# Nanobody design against an Activator of Hsp90 ATPase homologue

The target is the Activator of Hsp90 ATPase homologue 1/2-like C-terminal domain-containing protein from Lysinibacillus.

Target sequence: MEYKENKSSISIDVSLEKVWHAITDAELLTKWYAPGSTWEIPRLEAGEQIIFTLMPNSHNQLTEKLPMTLTIENVSIHQQFSFYLDIPETLIAISLADDMGKTTVTFNTSGYEASLANLKALLEGNEIPFV

Starting nanobody, numbered sequentially along the chain: DVQLQESGGGLVQAGGSLRLSCAASGSISGIRIMGWWRQAPGKEREFVARITKNGGVLLADSVKGRFTISIDSAENTLALQMNRLKPEDTAVYYCFAFDSLFYWGQGTQVTVSS

Here is the predicted structure of the unmutated complex.
């Protein structure tokens, strides 16, 4: 709710289809969204659950992995993938738009600039900058 | 990166009060949500409260009217004021923060005796 007024966006020089795959595939998400923290998406459908597992690393003080349950809100192919966080009333929505052969990727909240830079680097064949 | 350190837990009799604190350090400017979860022995984690960067507060129904969440941005400290404590509030209380990543503290024990 509070995050809908501020957005994070990036333009990626690949097709909607390739970007859609990268934002909905668990192995690719693990590489760019929060590198090293894993995703399990048994079924890519509204109402289904995702397991996002935050891993211990040099950036947090976890002593063991922390699985979190996310709930898929929307799967509109090549348009939007959204899910609720394991924090009540907190929706993350990732929207795609074609822009003259490039894809604009938009999160409904600020704070995703590093993740988006990672996604762009991954899809354009460059080294991921924020691990 | 964000580091979180809880304090203020302890033993208190039912009807009493405690104030938990969570000091946040590191790259804290990106934090959009901070809050508290708790876990009683043998039970799943239970959401307690969160506060957003713009001051939006949400409390679990079980603690509404008894708990207050606040943040001191000058000290980068999240607080949970717990009043009229009940034995059911006995748990380890964890501070969390979110920007696009989740950060968790190591927890502080709250024990409410009857």
């Amino acid at each position: 709710m509070e995050y809908k007024e501020n957005k994070s966006s990036i333009s990626i020089d690949v097709s909607l289809e390739k970007v859609w795959h990268a934002i909905t595939d668990a192995e690719l998400l693990t590489k760019w969204y929060a590198p090293g923290s894993t995703w399990e998406i048994p079924r890519l459908e509204a109402g289904e659950q995702i397991i996002f597992t935050l891993m211990p690393n040099s950036h947090n003080q976890l002593t063991e992995k922390l699985p979190m349950t996310l709930t898929i809100e929307n799967v509109s192919i090549h348009q939007q993938f959204s899910f609720y966080l394991d924090i009540p009333e907190t929706l993350i929505a990732i929207s795609l738009a074609d822009d003259m052969g490039k894809t604009t990727v938009t999160f409904n909240t600020s704070g995703y600039e590093a993740s988006l830079a990672n996604l762009k680097a991954l899809l354009e064949g460059n080294e991921i900058p924020f691990v | 990166d964000v580091q979180l350190q809880e304090s203020g837990g302890g033993l208190v009799q039912a009807g009493g009060s405690l104030r938990l604190s969570c000091a946040a350090s590191g790259s804290i400017s990106g934090i959009r949500i901070m809050g508290w979860w708790r876990q009683a022995p043998g039970k799943e984690r239970e959401f307690v409260a969160r506060i957003t960067k713009n001051g939006g507060v949400l409390l679990a129904d079980s603690v509404k009217g008894r708990f207050t969440i606040s943040i001191d941005s000058a000290e980068n400290t999240l607080a949970l004021q717990m009043n009229r404590l009940k034995p059911e509030d006995t748990a380890v209380y964890y501070c969390f923060a979110f920007d696009s990543l989740f950060y968790w503290g190591q927890g502080t024990q709250v024990t409410v005796s009857s």

All structures and binding outcomes here are computer predictions, not measurements.

## CDR2 and CDR3 around target Pro88 and Tyr112

The thing to know about L58Y+F98I is that it leaves the predicted interaction about the same. In CDR2, Tyr58 lies against target Pro88 and Glu89 as leucine does, and in CDR3, Ile98 keeps phenylalanine's contacts with target Leu85 and Ile87. Binder Phe47 picks up target Ile87, while binder Ile33 and Phe102 let go of it. The starting design remains the template, the best so far and the base for further edits.

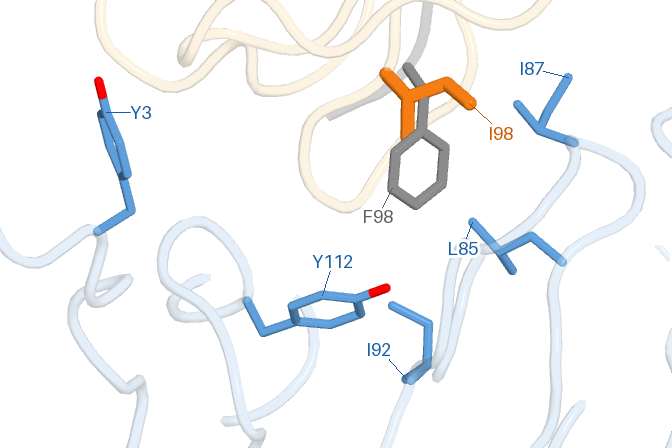
F98I near target Leu85 and Ile87, with the old side chain gray, the new one orange and target residues blue. Here and below, any dashes link polar atoms that lie close in one sampled model; a bond that most other predictions lack is treated as absent in the text.

F98W is predicted to make a tighter binder than the template. The tryptophan keeps target Leu85 and Ile87 and also reaches Ile92 and Tyr112, so its larger ring system probably covers this hydrophobic patch more fully than phenylalanine or isoleucine. This design becomes the template.

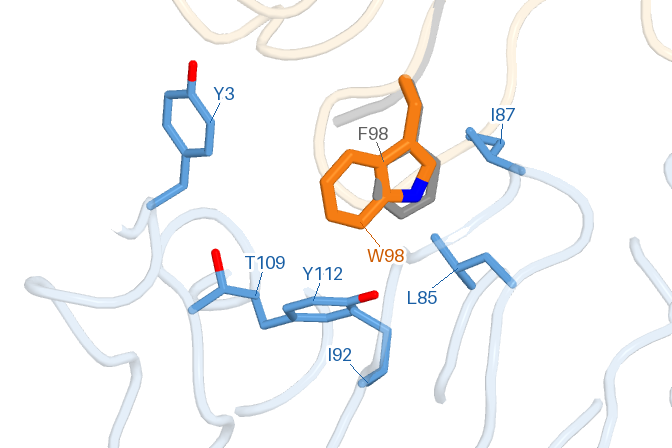
F98W among target Leu85, Ile87, Ile92 and Tyr112.

The S100G design is modelled as a far worse binder than the template. Ser100 in CDR3 hydrogen-bonds to the backbone of target Gly111 and rests against Gly111 and Tyr112, whereas the glycine design cannot be placed reliably. Losing the hydroxyl or loosening the backbone may matter in this particular loop sequence. The edit is dropped.

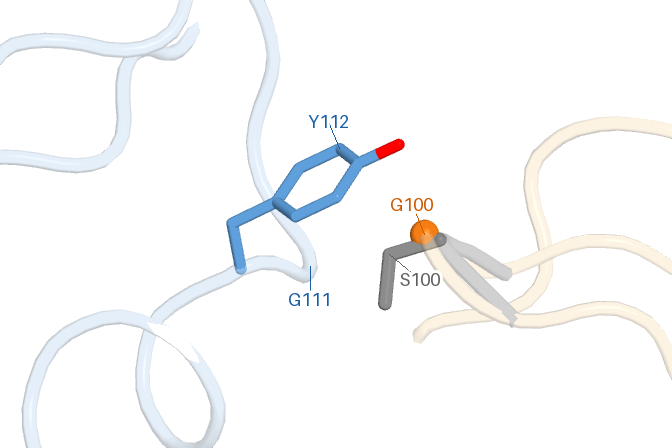
S100G beside target Gly111 and Tyr112.

Predicted affinity after T52W+S100L falls far below the template's. Thr52 in CDR2 contacts target Tyr3, and binder Ser100 bonds to target Gly111. Both replacements add bulk and remove a hydroxyl, but no dependable complex emerges to show which matters. Neither is kept.

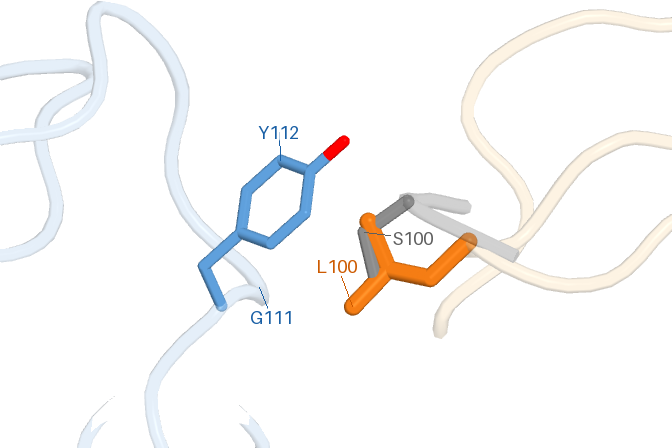
S100L beside target Gly111 and Tyr112.

L58N+S100R weakens the predicted interaction. Binder Asn58 keeps target Pro88 but loses Glu89, and binder Arg100 meets target Tyr112 without serine's bond to Gly111. Binder Arg50 gains a contact with target Ile87. The effects of the two edits cannot be separated, and the template stays.

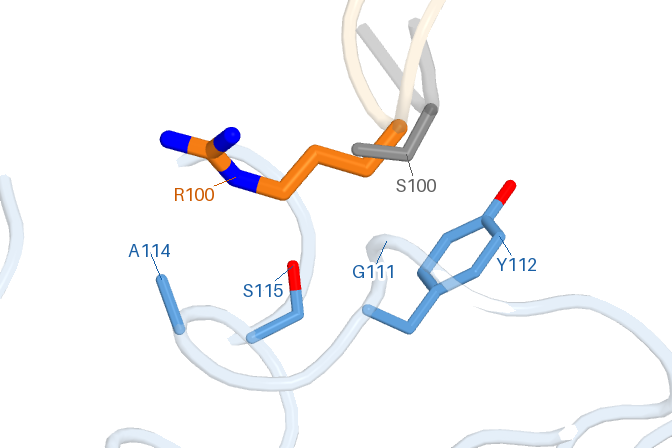
S100R with target Gly111, Tyr112, Ala114 and Ser115.

## The CDR loops around target Ile87 and Ser110

I33Y+G55V is expected to make a much looser binder than the template. Ile33 in CDR1 sits against target Ile87 and Thr90, while Gly55 in CDR2 has no lasting target contact. The edited design has no clear binding position. Tyrosine might crowd the interface, or valine might strain its loop. Both are discarded.

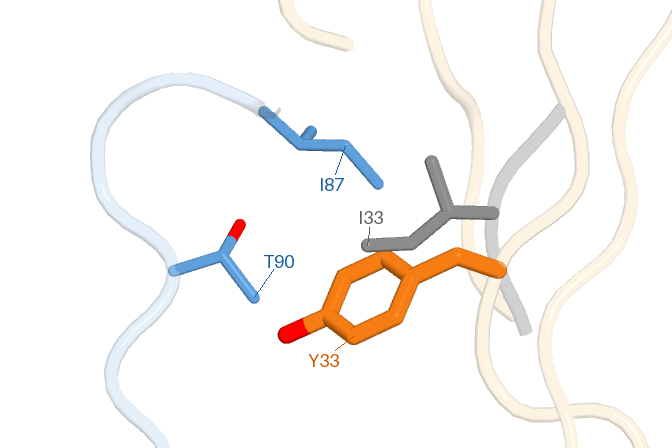
I33Y next to target Ile87 and Thr90.

The W98Y design is a far worse predicted binder than the template. Binder Trp98 spans target Leu85, Ile87, Ile92 and Tyr112, but with tyrosine the complex becomes uncertain. Since phenylalanine and isoleucine both allow a defined complex, the trouble may be a polar hydroxyl in a hydrophobic patch more than smaller size. Tryptophan stays.

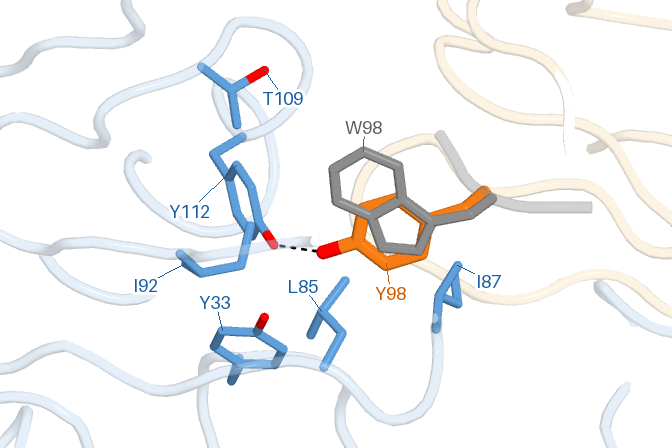
W98Y among target Leu85, Ile87, Ile92 and Tyr112.

Predicted affinity following R32K+D99T increases over the template's. In CDR1, Arg32 hydrogen-bonds to target Thr109 and Ser110, whereas Lys32 lies along Ser110 and bonds to its backbone. In CDR3, residue 99 loses its charge and shifts from grazing target Gly111 to grazing Ser110. Binder Arg45 loses its salt bridge to target Asp86 and its bond to the Pro67 backbone, and binder Trp104 leaves target Met68. These contacts do not clearly explain the gain. Both edits enter the template.

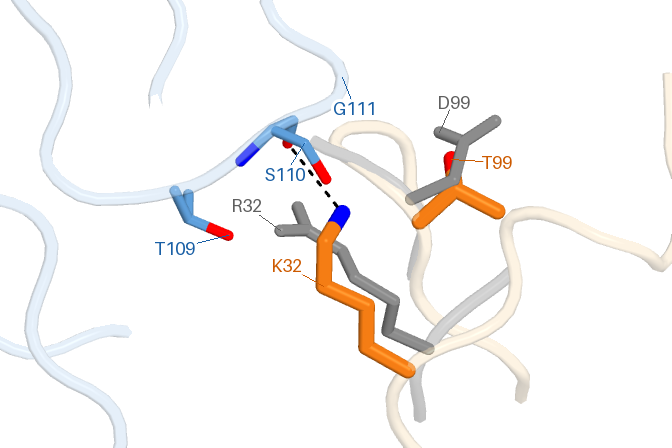
R32K+D99T near target Thr109, Ser110 and Gly111.

The main point about R50E+S100Q is that it greatly weakens the predicted interaction. Arg50 in CDR2 forms a salt bridge with target Glu89, which glutamate would probably repel. Glutamine may also be too long to reproduce binder Ser100's bond to target Gly111. With no trustworthy complex, either remains a possible cause. The template is unchanged.

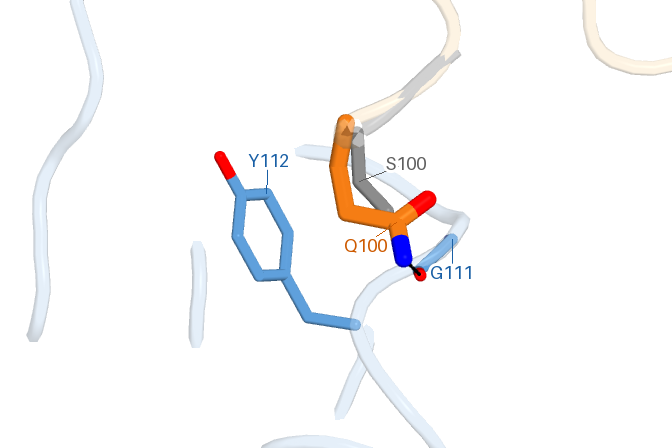
S100Q beside target Gly111 and Tyr112.

I33V+T99N is predicted to make a far looser binder than the template. Binder Ile33 contacts target Ile87 and Thr90, but the shorter valine only brushes Ile87. Binder residue 99 trades a faint contact with target Ser110 for one with Gly111, and binder Arg45 regains its salt bridge to target Asp86. Lost hydrophobic packing is a plausible cause, though I33V is not tested alone. Neither edit is kept.

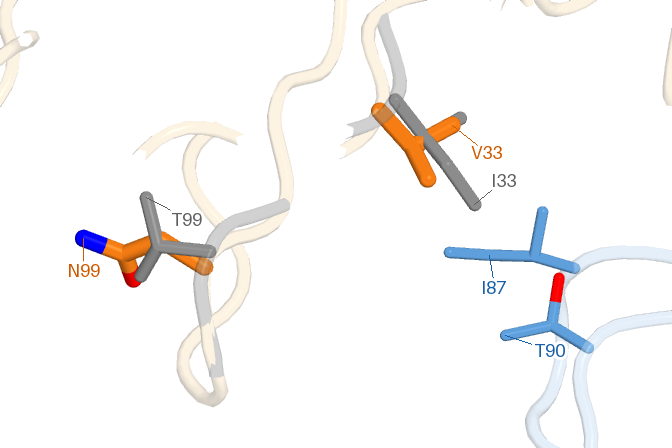
I33V+T99N with target Ile87 and Thr90.

## The target loops at Pro88 and His59

The V57T+L58A design is modelled as a better binder than the template. In CDR2, position 57 has no persistent target contact with either side chain. Binder Ala58 keeps target Pro88 but gives up Glu89, and binder Arg50 gains a hydrogen bond to the target's Pro88 backbone. The pair may let that arginine settle more favorably, and both edits are carried forward.

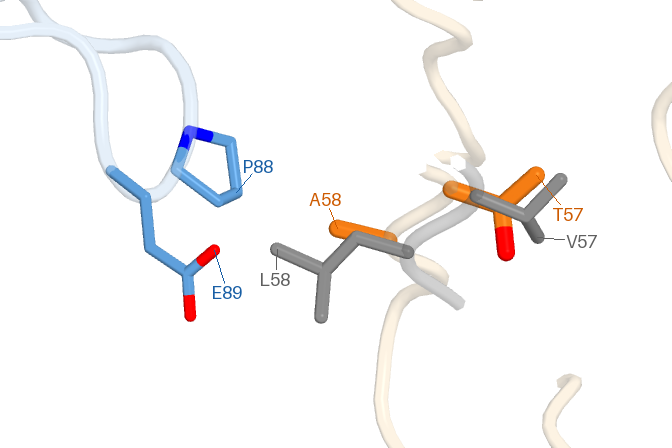
V57T+L58A near target Pro88 and Glu89.

Computed affinity after F96R+S100G drops sharply from the template's. Phe96 in CDR3 rests on target Ile87, where arginine would put a charge against a hydrophobic side chain. Glycine again removes binder Ser100's bond to target Gly111. The design finds no reliable placement, so the cause is unresolved and the template stays.

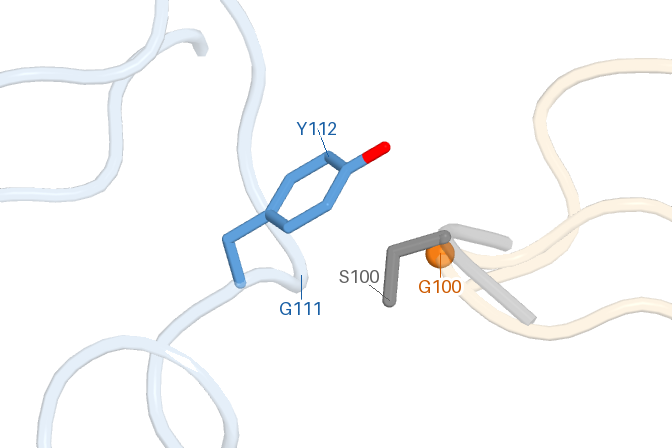
S100G beside target Gly111 and Tyr112, with the variant overlaid on the earlier design's pose.

R50S+Y103R severely weakens the predicted interaction. Binder Arg50 contacts target Ile87, bonds to the Pro88 backbone and pairs with Glu89, a role that short, neutral serine is unlikely to fill. Tyr103 in CDR3 lies against target His59, and arginine removes its ring. The resulting complex is uncertain, and both edits are dropped.

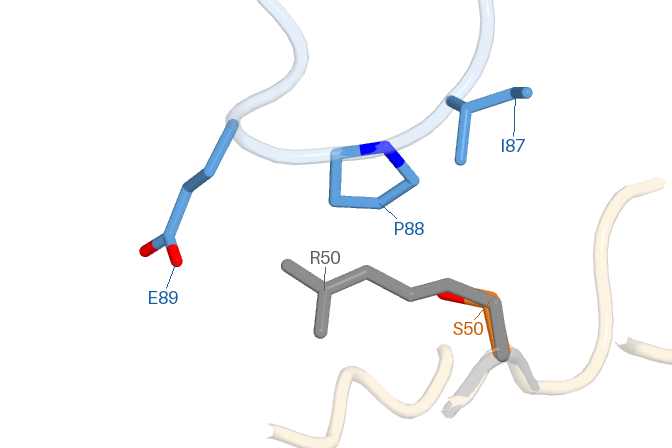
R50S near target Ile87, Pro88 and Glu89, with the variant overlaid on the earlier design's pose.

Y103K is expected to make a much looser binder than the template. Lysine exchanges tyrosine's packing against target His59 for a hydrogen bond to that residue's backbone, and binder Asp1 also stops packing there. This single edit suggests that aromatic contact with the histidine is worth more than the new bond. Tyrosine is retained.

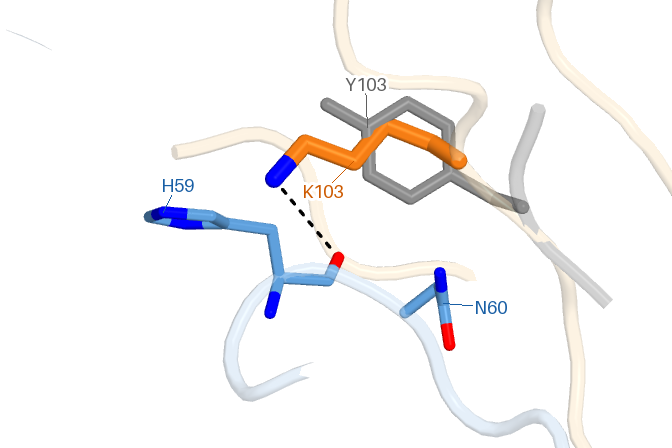
Y103K next to target His59 and Asn60.

## The surface from target Gly111 to Ile87

The S100G+L101A design is a better predicted binder than the template. Binder Gly100 lacks serine's hydrogen bond and only skims target Gly111 and Tyr112, while neither leucine nor alanine at CDR3 position 101 holds a target contact. The contacts do not explain the improvement. Because the earlier S100G designs fare badly with binder Leu101 present, glycine's effect probably depends on the surrounding sequence. Both edits join the template.

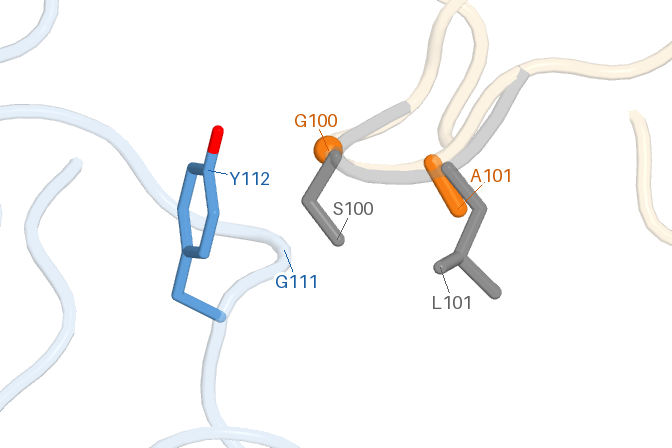
S100G+L101A beside target Gly111 and Tyr112.

Predicted affinity following K32L+A58L decreases from the template's. Binder Lys32 hydrogen-bonds to the backbone and side chain of target Ser110, whereas nonpolar leucine merely grazes Thr109 and Ser110. Binder Leu58 regains target Glu89, but binder Arg50 loses its bond to target Pro88, consistent with alanine leaving it room.

Elsewhere, binder Leu4 and Arg45 gain polar contacts, the first with target Gln61 and the second with target Pro67 and Asp86. Binder Trp37 and Phe102 lose target Met68 and Leu54, respectively. Either edit could contribute to the decline, and neither is kept.

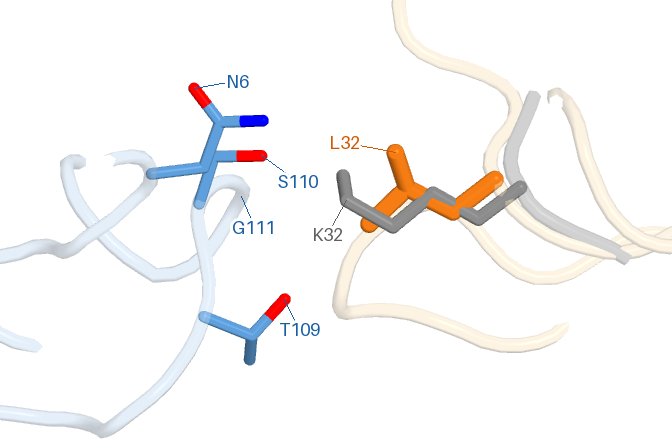
K32L near target Thr109, Ser110 and Gly111.

The thing to know about F96G is that it greatly weakens the predicted interaction. Glycine removes the ring that rests on target Ile87, and the nanobody no longer has a well-defined position. The ring probably supports the hydrophobic interface, the shape of CDR3, or both. The template stands.

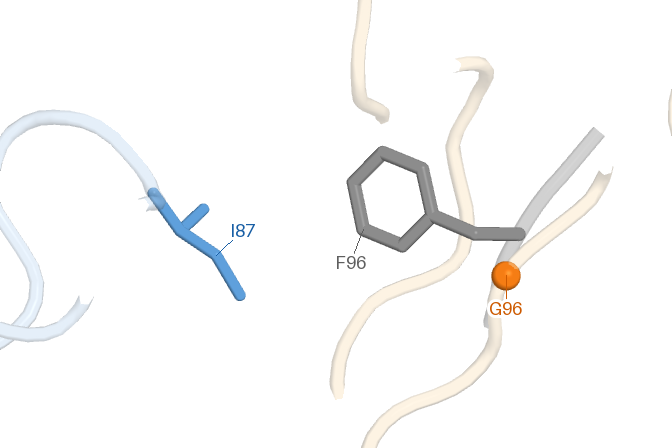
F96G next to target Ile87.

## The whole interface

The best design carries R32K+V57T+L58A+F98W+D99T+S100G+L101A. It is predicted to bind far better than the starting nanobody, and its interface is modelled with confidence.

Final sequence: DVQLQESGGGLVQAGGSLRLSCAASGSISGIKIMGWWRQAPGKEREFVARITKNGGTALADSVKGRFTISIDSAENTLALQMNRLKPEDTAVYYCFAWTGAFYWGQGTQVTVSS

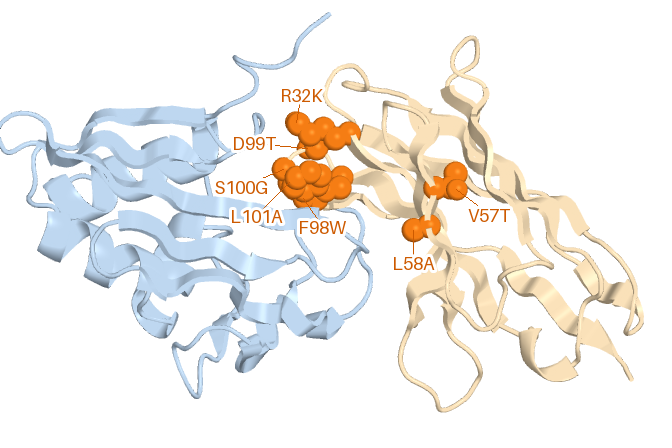
The final complex, with the target pale blue, the binder pale orange and side chains that differ from the start as orange spheres.

The predictions favor hydrophobic cover around target Ile87, supplied by binder Ile33, Phe96, Trp98 and Phe102. Tryptophan at 98 is the only gain traced to a single edit. Binder framework residues Trp37, Phe47 and Trp104 extend this surface, though no edit tests them.

Around it, the predictions favor binder Lys32 bonding to target Ser110, binder Arg50 engaging target Pro88 and Glu89, and aromatic binder Tyr103 against target His59. Several binder residues are supported only as pairs: Lys32 with Thr99, Thr57 with a small Ala58, and Gly100 with Ala101.

On the binder, the predictions disfavor tyrosine at 98, loss of the ring at 96 or 103, and glycine at 100 beside Leu101. Paired edits also argue, less directly, against resizing Ile33, replacing Arg50, making position 32 nonpolar, or putting a large side chain at 100.